Designing a minibinder for the mannitol-specific enzyme IIA

The target is the mannitol-specific phosphotransferase enzyme IIA component of Bacillus subtilis: MQVLAKENIKLNQTVSSKEEAIKLAGQTLIDNGYVTEDYISKMFEREETSSTFMGNFIAIPHGTEEAKSEVLHSGISIIQIPEGVEYGEGNTAKVVFGIAGKNNEHLDILSNIAIICSEEENIERLISAKSEEDLIAIFNEVN

The starting binder has 65 residues: QFLTMPEEFLALLAVARRAEDGGPDTTPVIERAIDAWFYDGDEEELAEALEELRTLIEEDEEANQ

Folding the sequences together gives this model.
Amino acid sequence: MQVLAKENIKLNQTVSSKEEAIKLAGQTLIDNGYVTEDYISKMFEREETSSTFMGNFIAIPHGTEEAKSEVLHSGISIIQIPEGVEYGEGNTAKVVFGIAGKNNEHLDILSNIAIICSEEENIERLISAKSEEDLIAIFNEVN
Amino acid sequence: QFLTMPEEFLALLAVARRAEDGGPDTTPVIERAIDAWFYDGDEEELAEALEELRTLIEEDEEANQ
Repeated sequence: MQVLAKENIKLNQTVSSKEEAIKLAGQTLIDNGYVTEDYISKMFEREETSSTFMGNFIAIPHGTEEAKSEVLHSGISIIQIPEGVEYGEGNTAKVVFGIAGKNNEHLDILSNIAIICSEEENIERLISAKSEEDLIAIFNEVN
Repeated sequence: QFLTMPEEFLALLAVARRAEDGGPDTTPVIERAIDAWFYDGDEEELAEALEELRTLIEEDEEANQ
């Protein structure tokens, strides 16, 4: 199963809250067979510990370490929210990466996201992308 | 402008990832940083891991001039 596929990407979404953003990112992983239905509750548990906002309009919600048992396959979901959503503490998220990792594969996933998001030009490309293929191409450039 | 600790971690991982194509073995430091911040929120251990990673990257960049 691919870590990133077109079905994992939701373009041009509008959500009304941080909680809806996290739920959509997790539900996308559920719907595509990456995680069990319980993963969303584990994502909320992790977010209560500390925010997963990473700056530059990026958030990376993911489950607790104990949630590894809910991961069937490693993968990411990408929720593009061009108008933004409040993500706590005055932060605005415009791209939300749901992360699920099996067998420590979340390390490579996180590293790829870090490389992409270290450059403001790539942040702008993520926010303004018009197709799922454009987002996948960005990820293929760092591999 | 100042980066938050998560942003600084993300940027350092990005540099370390790019250095792996002939650079130092950053895997143990990256794993420690992941455990410290990503799962446990341990800022003290995260700061130690980030400092170690910065040193490894800086030494490698000087060696590849």

Two binder helices cover the site. Helix 1 lays L10 against target M54 and A114, while its R18 forms a salt bridge with target E119. Helix 2 sets I34 against target L107 and L110, and brings W37, F38 and Y39 to the surface around target M54, H62 and H106.

All structures and outcomes here are computed predictions rather than measurements, and real binding may differ. Each mutant is made from the best design so far, called the parent, and compared with it.

1. R18L and W37L together leave predicted binding about the same, so the parent stays. Binder position 18 trades its salt bridge with target E119 for nonpolar contact with I115. L37 still touches target M54, and its backbone gains a hydrogen bond to target R46. Gains and losses may cancel.

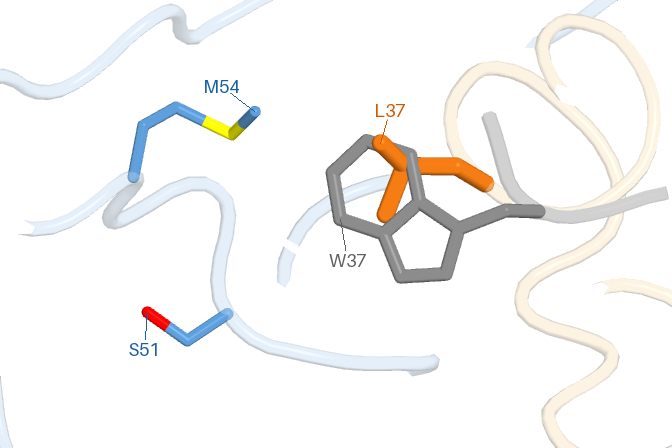
W37L near target S51 and M54, with the old side chain gray, the new one orange and target residues blue. Here and below, any dashes link polar atoms that lie close in one sampled model; only those that persist from model to model count as bonds in the text.

2. With M5L, the modelled interaction gets stronger, and this mutant becomes the parent. Neither side chain makes lasting contact with the target, so the effect is probably indirect. Along helix 1, L13 gains contact with target S111, R17 moves its hydrogen bond from target N112 to S111, and R18 adds one to target S118.

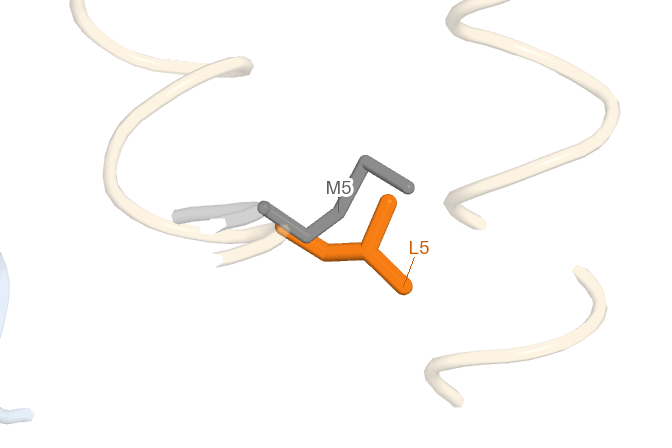
M5L, with no target residue close enough to draw.

3. F9L, L10M, L13V and R17K are jointly predicted to boost binding, and all are kept. The longer, flexible M10 reaches target I113 as well as M54 and A114, plausibly a better fit to this nonpolar patch. L9 only grazes the target, V13 gives up target L110, and K17 rests on target I115 in place of arginine's polar links to D108 and S111. No single swap can take the credit.

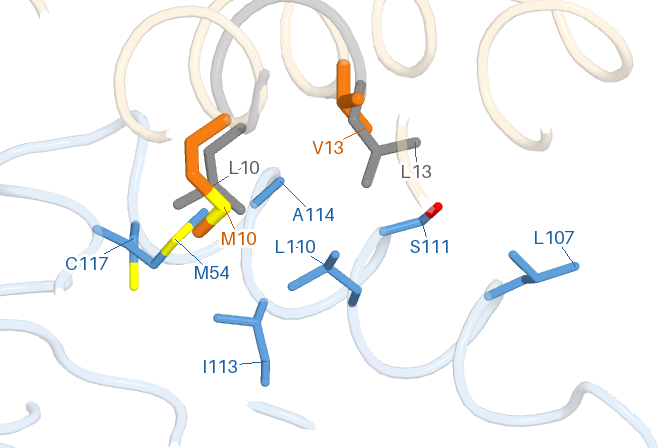
L10M and L13V among target M54, L110, S111, I113 and A114.

4. The mutant with V13L, K17R, I30T and F38Y is inferior by the score and is dropped. Y38 keeps phenylalanine's partners, while T30 loses a faint touch on target S111. Elsewhere, binder R18 loses its hydrogen bond to the backbone of target I115, and W37 leaves target L110. These losses may matter, but their source is unresolved.

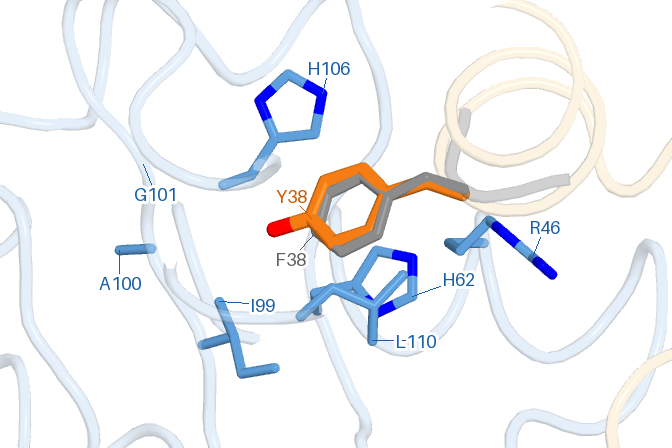
F38Y beside target R46, H62, I99 and H106.

5. R18I makes little difference to the modelled interaction and is not kept. Arginine's hydrogen bonds to target I115 and S118 and its salt bridge with E119 give way to packing against I115. As in mutant 1, nonpolar contact seems able to replace the polar links.

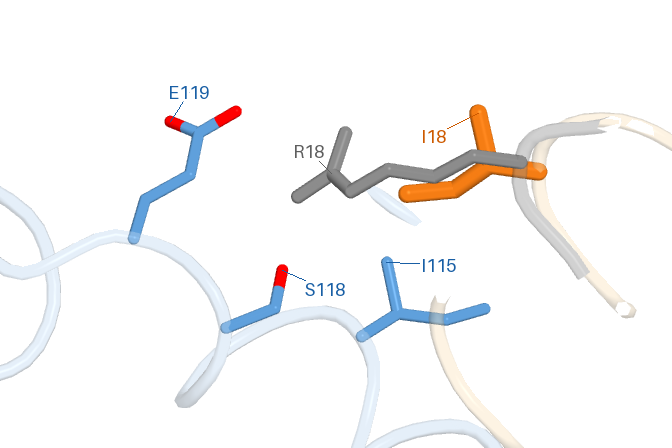
R18I near target I115, S118 and E119.

6. A14V is predicted to diminish binding, so alanine stays. Valine presses against target A114, I115 and S118, which alanine only skims. However, binder P6, M10 and V13 lose contact with target M54, I113 and A114, respectively. The extra bulk may wedge helix 1 away from the surface.

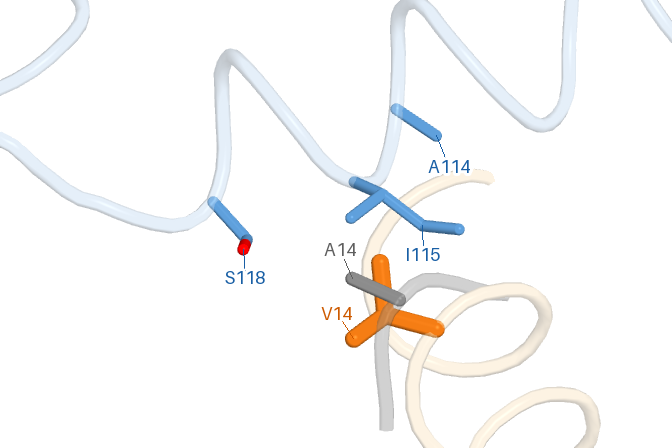
A14V facing target A114, I115 and S118.

7. After E31I, the design is about level with the parent, which stands. Glutamate lies against target L107, presumably through its methylene groups, whereas isoleucine hardly reaches it. Greater hydrophobicity does not guarantee closer packing.

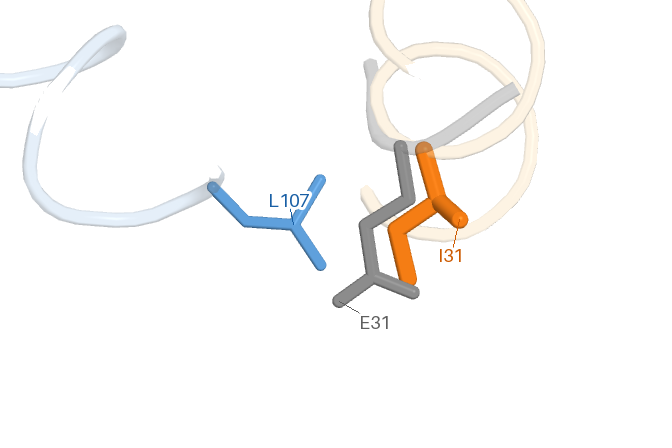
E31I next to target L107.

8. Combining M10A, R18Y, I34M and D40T makes the modelled interaction far weaker, and the mutant is discarded. The binder can no longer be placed reliably, so there are no new contacts to interpret. Shortening M10 and reshaping I34, which sits on target L107 and L110, could disturb the nonpolar footing of both helices, but the other swaps may contribute.

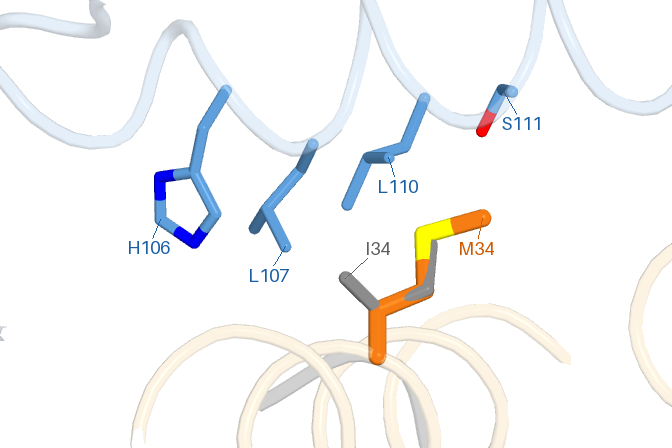
I34M with target H106, L107, L110 and S111.

9. E31Q leaves predicted binding essentially unchanged, and the parent is retained. Glutamine has a similar shape to glutamate and meets the same target residue, L107. The negative charge appears unimportant here.

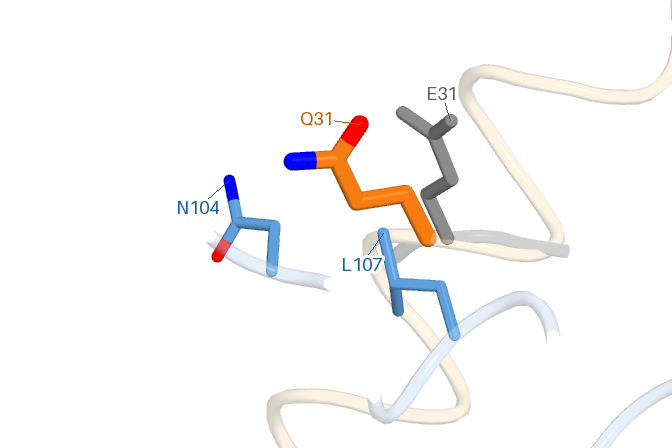
E31Q near target N104 and L107.

10. E7W proves inferior by the score and is set aside. Glutamate touches only target G55; tryptophan spreads over M54, G55 and N56, with a hydrogen bond between its backbone and that of M54. Meanwhile, binder P6 leaves target M54, M10 leaves target I113, and R18 loses its bond to target I115. As with A14V, a local gain seems to cost fit along the helix.

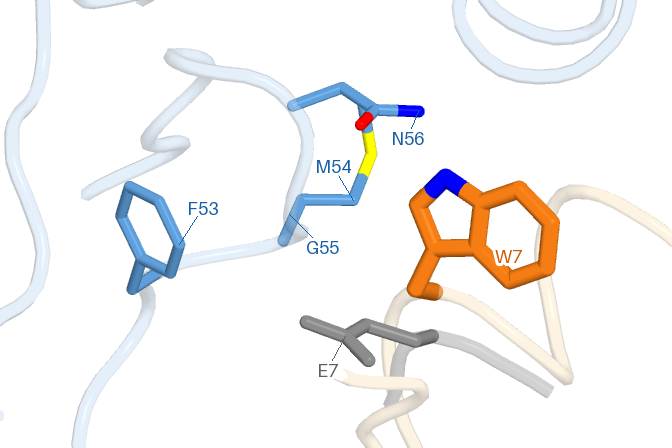
E7W against target F53, M54, G55 and N56.

11. With V13A, W37H and F38M, the modelled interaction weakens, so the parent stays. A13 loses target S111 and only brushes A114. H37 keeps target R46 and M54 but gives up T52, I60, H62 and L110, while M38 exchanges target I99 for L110. Reduced packing is a plausible cause, though this mutant cannot show which swap matters.

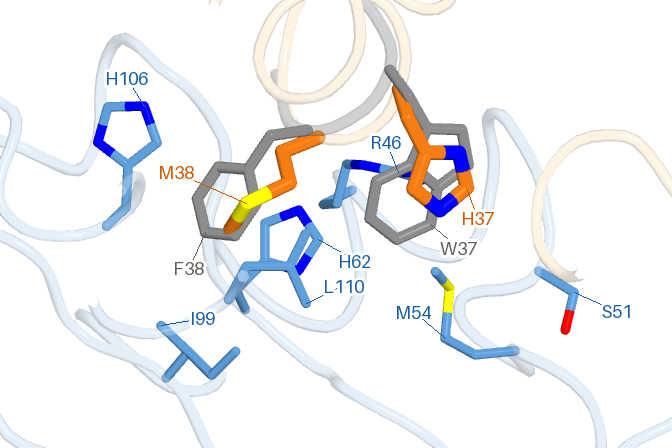
F38M and W37H among target R46, M54, H62, I99 and L110.

12. Q1S, D35N and F38M give a mutant that is superior by the score and becomes the parent. S1 has no lasting target contact. N35 preserves the hydrogen bond to target H106 while removing a negative charge that lies near target E65 in the starting design, perhaps easing repulsion. M38 again trades target I99 for L110 and keeps its backbone bonds to R46 and H62. The contributions cannot be separated.

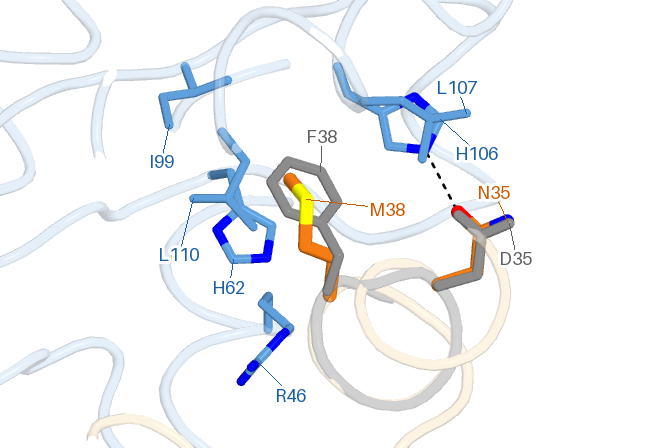
F38M and D35N near target H62, I99, H106 and L110.

13. Pairing K17R with Y39W has no clear effect on predicted binding, and neither is kept. R17 adds a hydrogen bond to target S111. W39 holds target T64, E65 and H106 but loses K68, suggesting that another large aromatic ring can do most of tyrosine's job.

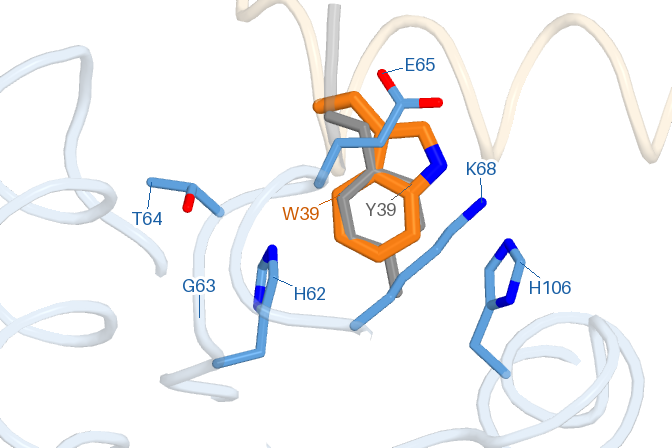
Y39W beside target T64, E65, K68 and H106.

14. K17R with M38Y roughly ties with the parent and is not carried forward. R17 again bonds to target S111, and Y38 adds target I99 to methionine's partners. The hydrogen bonds to target R46 and H62 use the binder's backbone, which may explain why position 38 accepts different large side chains.

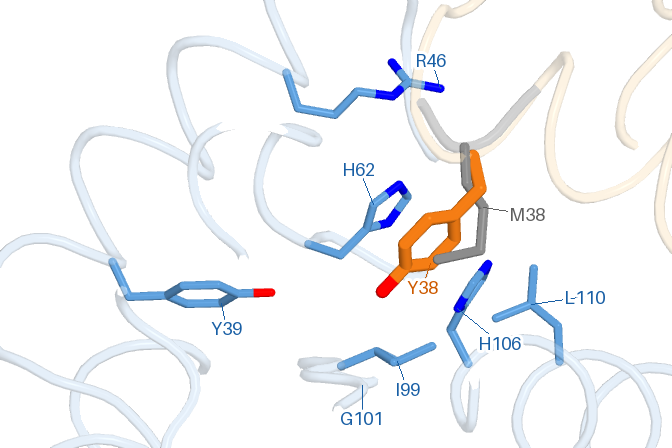
M38Y among target R46, H62, I99, H106 and L110.

15. E59R neither strengthens nor weakens the modelled interaction appreciably, so the parent remains. This position is on binder helix 3, where neither residue engages the target. Binder R18 loses its hydrogen bond to target S118 at no evident cost.

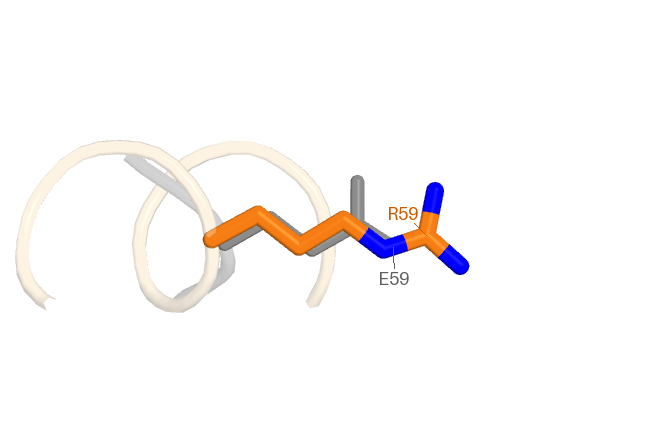
E59R, with no target residue within drawing distance.

16. G41V is predicted to boost binding and joins the parent. Glycine in this binder loop makes no stable contact, whereas valine reaches target T49, and nearby binder Y39 gains target H62. The branched side chain probably extends the packed surface, and it may also stiffen the loop.

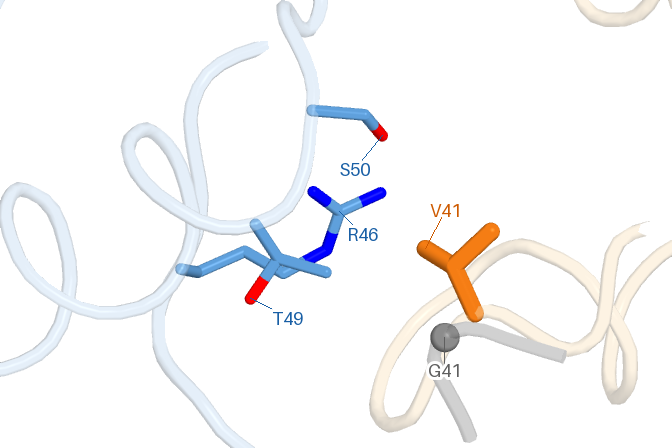
G41V near target R46, T49 and S50.

17. With Y39H, the modelled interaction gets weaker, and tyrosine stays. Histidine gains a hydrogen bond to target E65 but no longer lies against H62, K68 or H106, and binder M38 loses target L110. The new polar link apparently cannot replace the coverage of the larger ring.

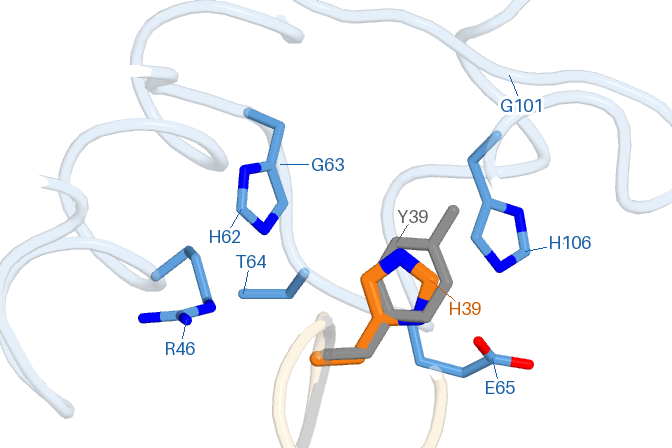
Y39H beside target H62, T64, E65 and H106.

18. P28R and W37H together are superior by the score and form the new parent. Position 28, on helix 2, has no persistent target contact before or after. H37 keeps target R46 and M54 but sheds tryptophan's other partners, while binder V41 gains target R46. These contacts do not readily explain the improvement. Both W37H and F38M have now appeared in improved designs, which casts suspicion on V13A in mutant 11, although the backgrounds differ.

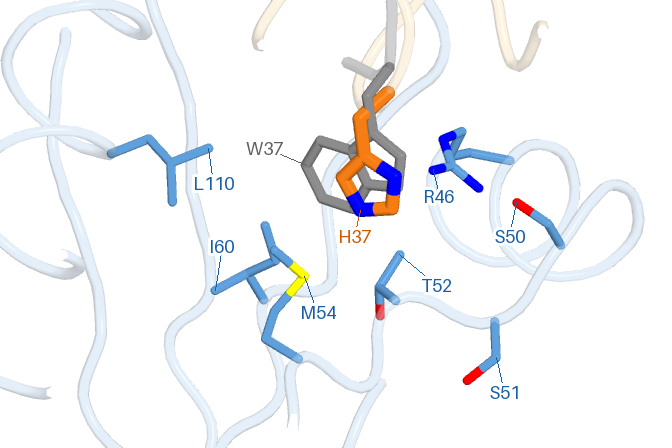
W37H among target R46, T52, M54, I60 and L110.

19. E31K leaves predicted binding about where it is, so glutamate stays. Lysine also rests against target L107. Since even charge reversal has little effect, this contact probably depends on the carbon chain rather than the charged tip.

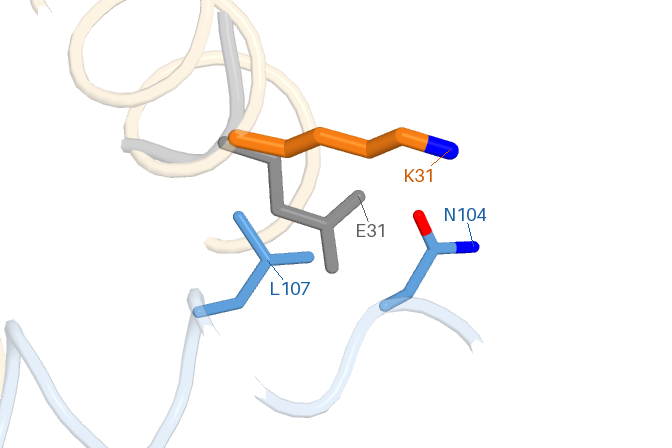
E31K near target N104 and L107.

The best design is mutant 18, which has a confidently modelled interface and is predicted to bind far better than the start. It carries Q1S, M5L, F9L, L10M, L13V, R17K, P28R, D35N, W37H, F38M and G41V.

Its sequence is: SFLTLPEELMALVAVAKRAEDGGPDTTRVIERAINAHMYDVDEEELAEALEELRTLIEEDEEANQ

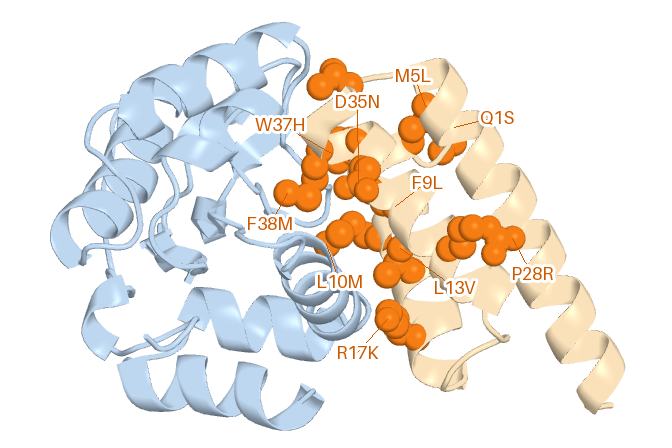
The whole final complex, with the target pale blue, the binder pale orange and side chains that differ from the start as orange spheres.

On helix 1, the predictions favor a close nonpolar fit: a long side chain such as M10 spanning target M54, I113 and A114, a modest one such as V13 on target S111 and A114, and a small alanine at 14. The evidence for positions 10 and 13 comes only from combined swaps.

On helix 2 and the following loop, they favor keeping I34 on target L107 and L110, a hydrogen-bonding residue at 35 for target H106, a large aromatic at 39 across target T64, E65 and H106, and valine at 41 against target T49. Positions 37 and 38 supply backbone hydrogen bonds to target R46, and 38 also to H62, while accepting several sizeable side chains. Positions 18 and 31 tolerate changes of charge.

The predictions argue against extra bulk at binder positions 7 and 14, a smaller ring at 39 and, less certainly, trimming 10 or 13 to alanine. They tend to reward a new contact only when the existing packing survives alongside it.